Designing a nanobody against a Legionella quinlivanii peptide synthase

The target is a peptide synthase from Legionella quinlivanii, possibly just one domain of it, and the binder is a nanobody (VHH).

Target sequence: MNTQQFNTLIADEEIPDGLIDSLQKCWLELFNSTSIDLNESFFHLGADSITVLKLLFRIQQQFGIRLVFRDIFENPTINLQAHLIKCKTHELS

Starting binder: QVQLQESGGGLVQAGGSLRLSCAASGSSISNYLAGWYRQAPGKQREFVAISIDDRAAYAGSVKGRFTISRDNAKNTVYLQMNSLEPEDTAVYYCNVDTGTGDYWGQGTQVTVSA

Folding the sequences together gives this model.
């Protein structure tokens, strides 16, 4: 198995099942939408500071990860936030 | 699994006050995000106030006039509304966010006459 195949297999095996799905469900509920692209910006969807606060609360409740407003501004997409949550979960373990 | 019942709405003259109550049952809401939203006829529902931990946040249009509070012994959330204006006329809804779901009451009508 070459290095590229190895990295692909590790990435697939290290991605928590359902993290993206859970986070996407949260965004769909916050924006009252039926579909959001995984690379769509939280702020392009019309989010304000209350929307960010609700997102932070839901992330804390669902994943046990306490994020701050800056984390959302720097990671404005579902994909970026999922990666951040995965990294923070690893740091706590 | 959380049921919410609002009360305390009614008709009041501009400048008056009302206190809304939201009684929760089914489980304790002390650790959840609780809030108030309102919807005027023909408009989308809009944020009014939320309470999380010992903090609160308010919509700009009600800041300084409305106060959200909790009584955990009664599993109840309150909205004290002072200096009411006709623009505050709406159905007020209680909301509890458990982190995995949203729960809503059926609403209580507040009507502010000039």
């Amino acid at each position: 198995m070459n290095t590229q195949q190895f990295n692909t297999l590790i990435a697939d095996e290290e991605i928590p099942d359902g993290l993206i799905d859970s986070l996407q469900k949260c965004w769909l509920e916050l924006f009252n939408s039926t579909s959001i692209d995984l690379n769509e910006s939280f702020f392009h969807l019309g989010a304000d500071s209350i929307t960010v606060l609700k997102l932070l609360f839901r992330i804390q409740q669902q994943f046990g990860i306490r994020l701050v407003f800056r984390d959302i501004f720097e990671n404005p997409t579902i994909n970026l936030q999922a990666h951040l949550i995965k990294c923070k979960t690893h740091e706590l373990s | 699994q959380v049921q919410l019942q609002e009360s305390g709405g009614g008709l009041v003259q501009a400048g008056g006050s009302l206190r809304l109550s939201c009684a929760a049952s089914g489980s304790s809401i002390s650790n959840y995000l609780a809030g108030w939203y309102r919807q005027a006829p023909g408009k989308q529902r809009e944020f009014v106030a939320i309470s999380i931990d010992d903090r609160a946040a308010y919509a700009g249009s009600v800041k300084g006039r409305f106060t959200i509070s909790r009584d955990n012994a009664k599993n109840t959330v309150y909205l004290q509304m002072n200096s009411l204006e006709p623009e505050d006329t709406a159905v007020y809804y209680c909301n509890v966010d458990t982190g995995t779901g949203d729960y809503w009451g059926q609403g209580t009508q507040v009507t502010v006459s000039a």

The site is mostly helical. It combines the target's hydrophobic Ile50, Leu53, Leu56, Phe57 and Phe69 with polar neighbours such as Lys54, Arg58 and Gln60, and with loop residues Arg66 to Val68. Numbering is sequential along each chain and follows no antibody scheme. All structures and binding outcomes here are computed, not measured.

1. L33S/T98Y changes the starting design, the first parent. Binder Leu33 in CDR1 rests on target Lys54 and Phe57, while Thr98 in CDR3 grazes target Phe57 and Gln61. With these changes, predicted binding appears diminished. No reliable pose emerges, so contacts cannot explain the loss, and neither change is kept.

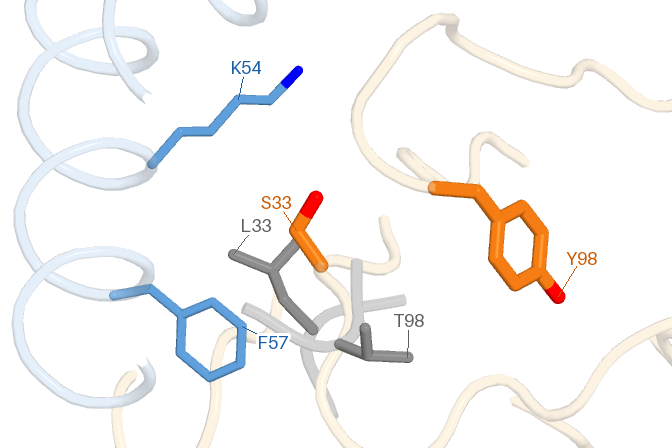
L33S/T98Y beside target Lys54 and Phe57, with old side chains gray, new ones orange and target residues blue. Each close-up shows one of several predicted models, with close polar atoms joined by dashes; the text goes by what most predictions agree on, which may be fewer bonds.

2. T100V replaces a CDR3 threonine that only brushes target Lys25 and Gln62. Computed binding is flat against the parent. The valine settles against target Gln62, but a small nonpolar contact with a polar residue at the rim probably adds little. The binder keeps Thr100.

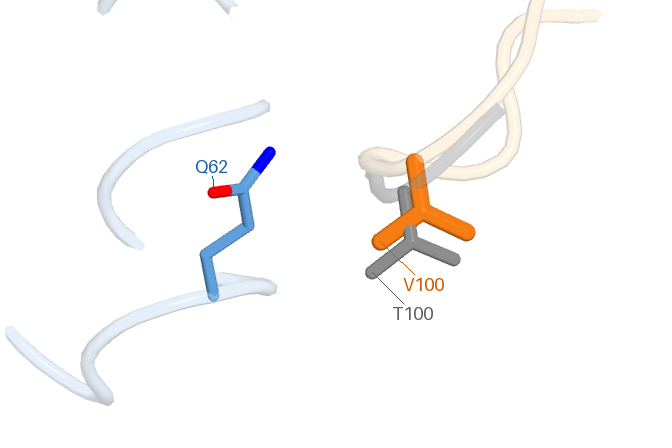
T100V beside target Gln62.

3. Y32L/I52L changes binder Tyr32 in CDR1, which skims target Phe57, and Ile52 in CDR2, which lies against the same ring. The mutant should bind more avidly than the parent, and replaces it. Both leucines contact target Phe57, and binder Leu52 also reaches target Leu53 and Leu56. The pose shifts: binder Arg55 gains a hydrogen bond to the target Leu67 backbone, and binder Ala57 meets target Ile50. Binder Asp97 loses its salt bridge to target Lys54, and binder Gly99 its backbone hydrogen bond to target Gln62. Broader hydrophobic coverage plausibly outweighs these losses, though this step cannot separate the two changes.

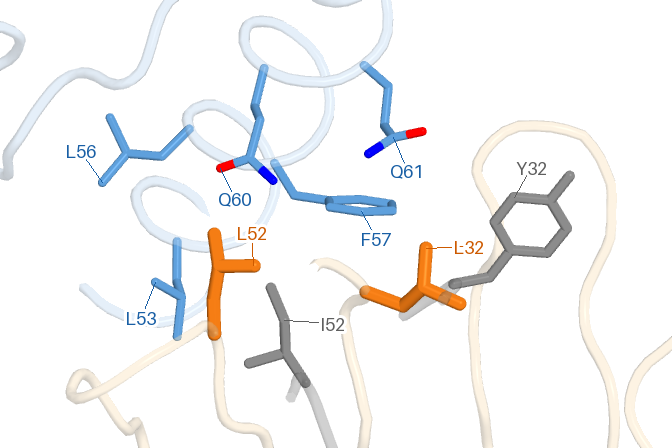
Y32L/I52L with target Leu53, Leu56, Phe57, Gln60 and Gln61.

4. D53W replaces a CDR2 aspartate that forms a salt bridge with target Arg66. The modelled interface is likely better than the parent's, and the change is carried forward. The indole lies against target Leu56, Gln60 and Arg66, while binder Arg55 loses its hydrogen bond to target Leu67. The gain may come from the wider contact, or from removing a charge that is costly to strip of water.

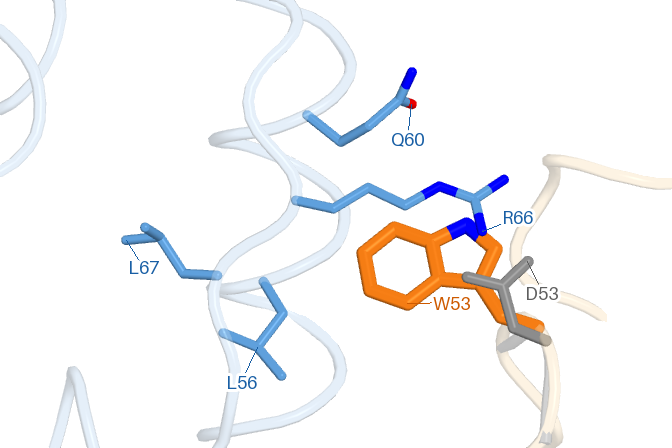
D53W with target Leu56, Gln60, Arg66 and Leu67.

5. I50A shortens a CDR2 side chain that presses on target Ile50 and Leu53. The variant is predicted to bind far better and becomes the parent. Alanine hardly reaches either residue, but binder Leu33 and Ala57 now both contact target Leu53, with Ala57 leaving target Ile50. The isoleucine probably took up room that its neighbours need to close onto the helix.

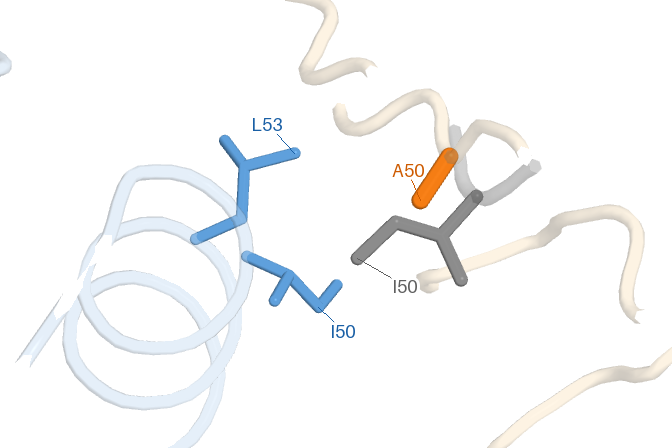
Binder I50A facing target Ile50 and Leu53.

6. L52F puts a ring where binder Leu52 contacts target Leu53, Leu56 and Phe57. In its presence, modelled binding appears diminished. Phenylalanine keeps those contacts and adds target Gln60. However, binder Trp53 leaves target Leu56, binder Asn31 loses a hydrogen bond to target Arg66, and binder Arg55 brings a like charge close to that arginine. The ring seems to displace its neighbours, and the leucine stays.

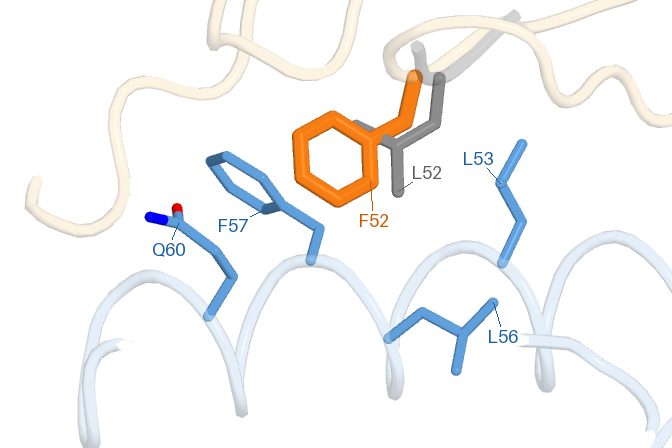
L52F with target Leu53, Leu56, Phe57 and Gln60.

7. L52G/A57Y changes binder Leu52, which sits on target Leu53, Leu56 and Phe57, and binder Ala57, which sits on target Ser49 and Leu53. Predicted binding is sharply down against the parent, which stands. Glycine only grazes target Phe57, and tyrosine meets target Leu53 and Phe69. In a shifted pose, binder Asn31 and Leu32 leave target Arg66 and Phe57 for Gln61. An emptied hydrophobic centre, added bulk nearby, or both could be responsible.

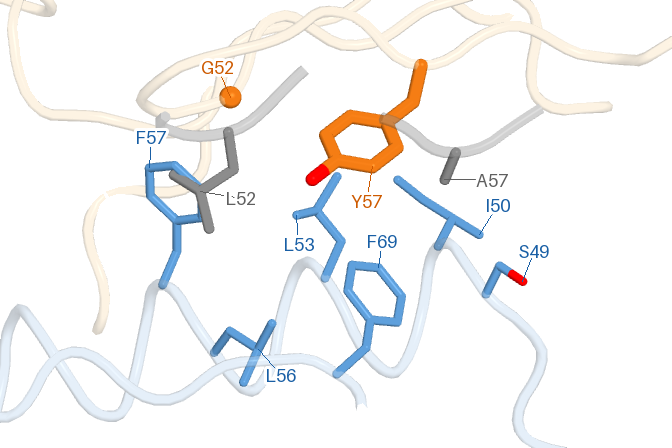
L52G/A57Y with target Ser49, Ile50, Leu53, Leu56, Phe57 and Phe69.

8. W53Y/D97R changes binder Trp53, which covers target Leu56, Gln60 and Arg66, and Asp97 in CDR3, which touches target Phe57 and pairs with target Arg58. The mutant is expected to bind far less avidly than the parent and is dropped. Its pose is uncertain. Repulsion between the new arginine and target Arg58 is plausible, but cannot be separated from the effect of the tyrosine.

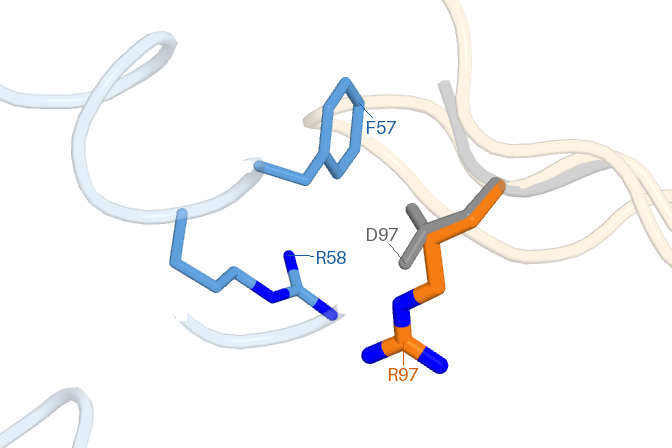
D97R laid onto the parent's pose, with target Phe57 and Arg58.

9. R55M replaces a CDR2 arginine lying on target Leu53, Val68 and Phe69. The computed interface is likely better than the parent's, and the change is kept. Methionine holds these contacts and adds target Leu56. A flexible, uncharged chain probably suits this hydrophobic patch, especially with the positive target Arg66 nearby.

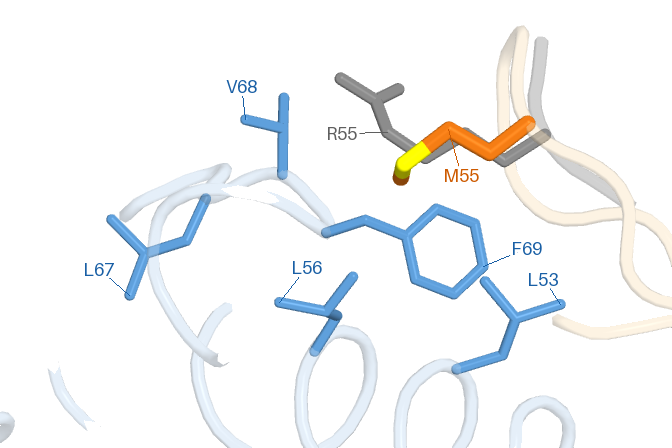
R55M with target Leu53, Leu56, Leu67, Val68 and Phe69.

10. A50Y enlarges binder Ala50, which lightly touches target Ile50 and Leu53. The variant is predicted to bind far worse, so alanine stays. Tyrosine does contact target Ile50, but its bulk probably holds the two surfaces apart, as isoleucine seems to at this position.

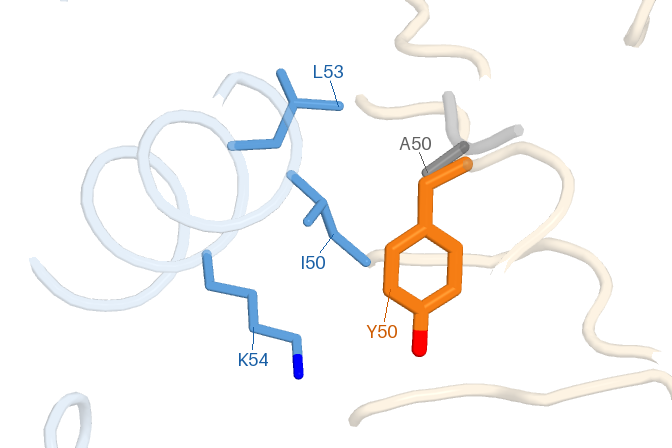
A50Y with target Ile50, Leu53 and Lys54.

11. A57L extends a CDR2 alanine that rests on target Ser49 and Leu53. With this change, computed binding appears diminished, and the parent stands. Leucine adds target Ile50, but binder Leu52 loses target Leu56 and binder Met55 loses target Val68. The larger side chain may lever the rest of CDR2 away from its partners.

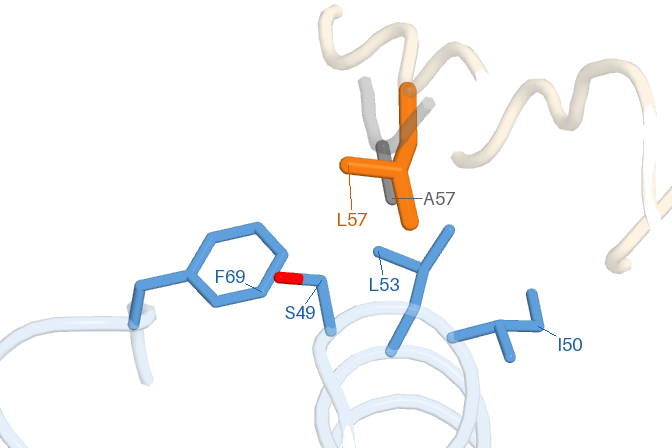
A57L with target Ser49, Ile50, Leu53 and Phe69.

12. L32Y restores the original tyrosine where binder Leu32 leans on target Phe57. Predicted binding is level with the parent, which keeps its leucine. Tyrosine contacts the same ring, so either side chain seems to serve. This suggests that I52L supplies the gain in step 3, although the background now differs.

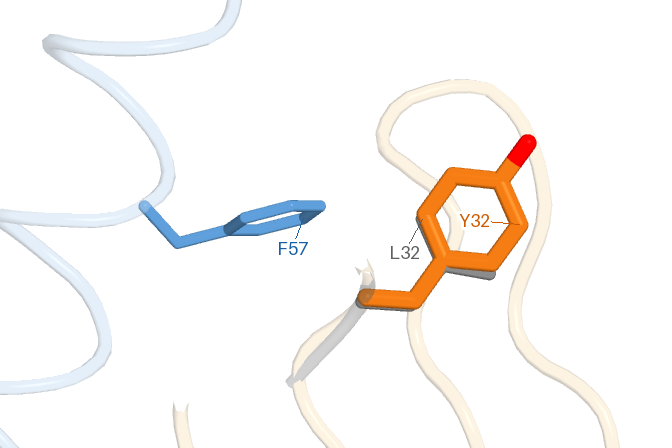
L32Y beside target Phe57.

13. A56V changes a CDR2 alanine that scarcely meets target Leu53 and Phe69. The mutant should bind much as the parent does, and is not kept. Valine's contacts are equally faint, probably because this position contributes little side chain surface to the interface.

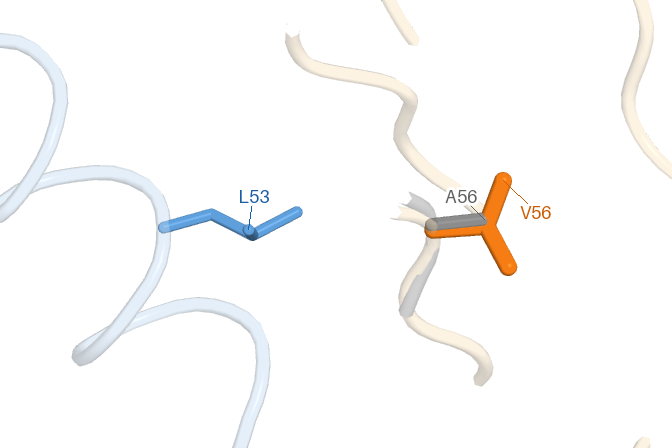
A56V beside target Leu53.

14. L33N puts an amide where binder Leu33 spans target Leu53, Lys54 and Phe57. The modelled interface is likely worse than the parent's, so leucine stays. Asparagine retains only target Phe57. It presumably cannot replace leucine's nonpolar fit against target Leu53 and the aliphatic stem of Lys54.

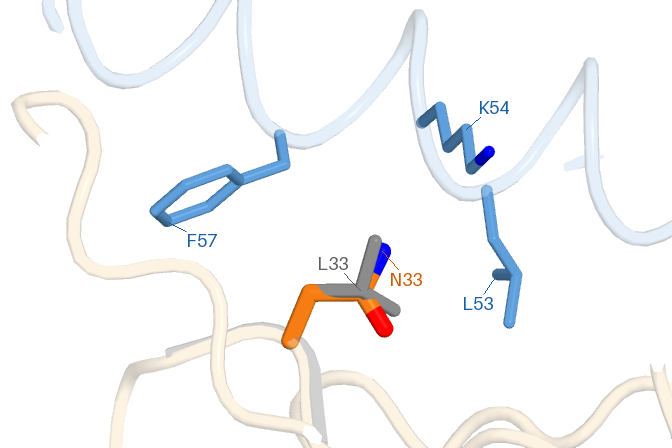
L33N with target Leu53, Lys54 and Phe57.

15. W53N replaces the binder indole lying across target Leu56, Gln60 and Arg66. The variant is predicted to bind about equally, and tryptophan stays. Asparagine touches target Arg66 and hydrogen bonds to target Gln60, which also gains a backbone hydrogen bond with binder Asn31. These polar contacts may offset the lost packing, so a large ring seems optional.

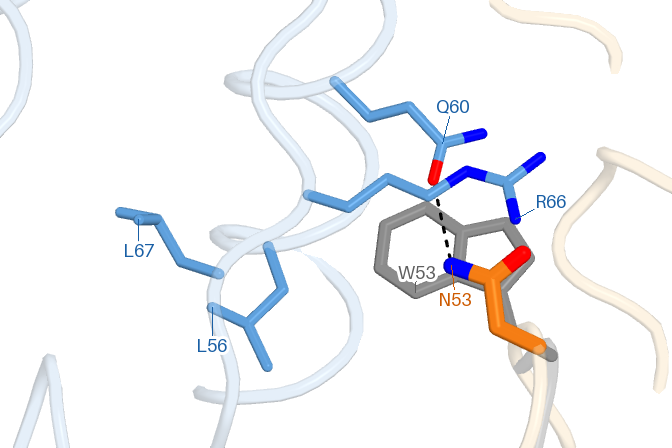
W53N with target Leu56, Gln60, Arg66 and Leu67.

16. A50I/W53T changes binder Ala50, just in reach of target Ile50 and Leu53, and binder Trp53, on target Leu56, Gln60 and Arg66. With both present, predicted binding appears greatly diminished, and neither is kept. Isoleucine presses on target Ile50 and Leu53 again, while threonine finds no lasting contact. Binder Leu33, Leu52 and Ala57 all lose target Leu53. This resembles step 5 in reverse, though the threonine may share the cost.

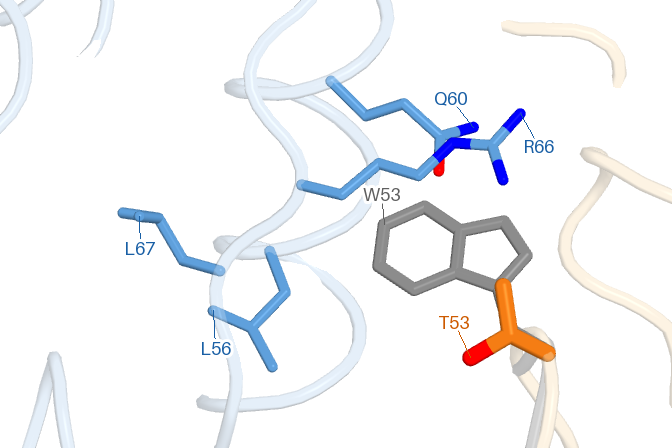
W53T with target Leu56, Gln60, Arg66 and Leu67.

17. L33F/W53E changes binder Leu33, on target Leu53, Lys54 and Phe57, and binder Trp53, on target Leu56, Gln60 and Arg66. Computed binding is far down against the parent, which stands. Phenylalanine keeps leucine's partners and adds target Ile50, while glutamate forms a salt bridge with target Arg66. The contacts do not readily explain so large a loss; crowding by the ring and burial of the charge are both possible.

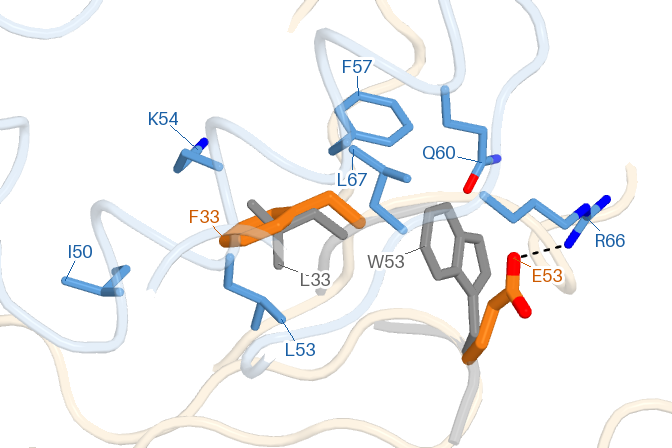
L33F/W53E with target Ile50, Leu53, Lys54, Phe57, Gln60, Arg66 and Leu67.

18. T98L replaces the CDR3 threonine that grazes target Phe57 and Gln61. The mutant is expected to bind just as the parent does, and threonine stays. Leucine makes the same marginal contacts, so its extra hydrophobic surface probably goes unused.

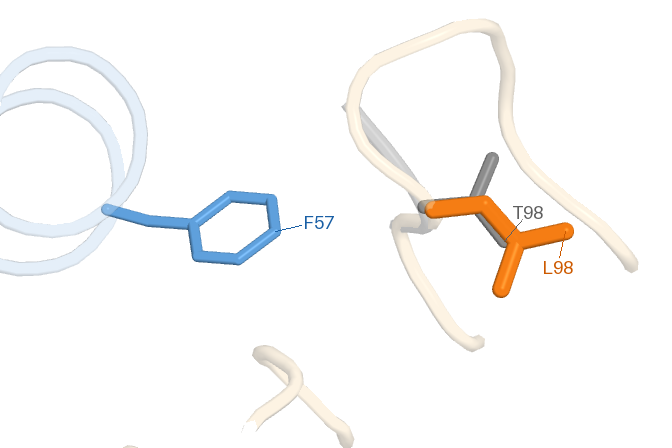
T98L beside target Phe57.

19. A57G removes the binder methyl group resting on target Ser49 and Leu53. The modelled interface is likely equal to the parent's, and alanine stays. Glycine only brushes those residues, but binder Tyr58 gains a backbone hydrogen bond to target Ser49, which may compensate.

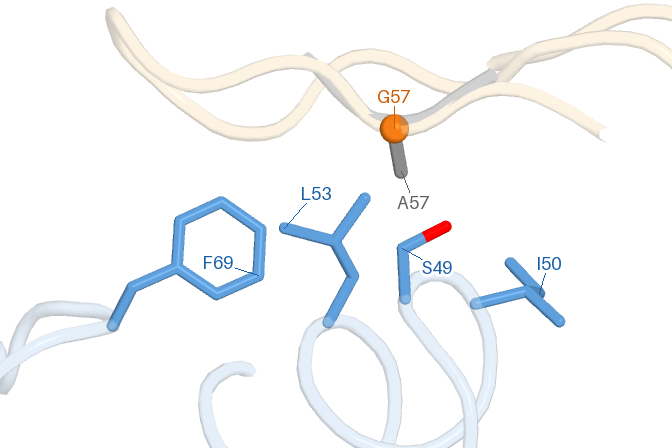
A57G with target Ser49, Ile50, Leu53 and Phe69.

The best design is the one from step 9, carrying Y32L/I50A/I52L/D53W/R55M. It is predicted to bind far better than the start, and its interface is modelled with confidence.

Final binder: QVQLQESGGGLVQAGGSLRLSCAASGSSISNLLAGWYRQAPGKQREFVAASLWDMAAYAGSVKGRFTISRDNAKNTVYLQMNSLEPEDTAVYYCNVDTGTGDYWGQGTQVTVSA

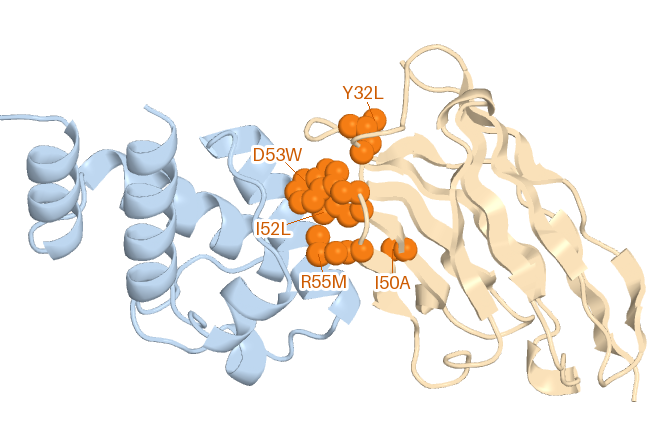
The final complex, with the target pale blue, the binder pale orange and side chains that differ from the start as orange spheres.

The predictions favor a close hydrophobic fit of CDR1 and CDR2 around target Leu53, Leu56 and Phe57. On the binder, that means leucine at 33 and 52, and methionine at 55 reaching target Val68 and Phe69. Small residues appear to let this surface close: alanine at binder position 50, and alanine or glycine at 57. Binder position 53 does best with a neutral side chain that engages target Gln60 and Arg66, either tryptophan or asparagine, while position 32 accepts leucine or tyrosine. Binder Asn31, Phe47 and Asp97 complete the interface at target Arg66, Ile50 and Phe57 respectively, though none is tested alone.

The predictions disfavor bulk at binder positions 50 and 57, phenylalanine at 52 and a polar residue at 33. Charge also appears unhelpful at 53 and 55, even where it forms a salt bridge, and the hydrophobic changes tried at 56, 98 and 100 bring no predicted gain.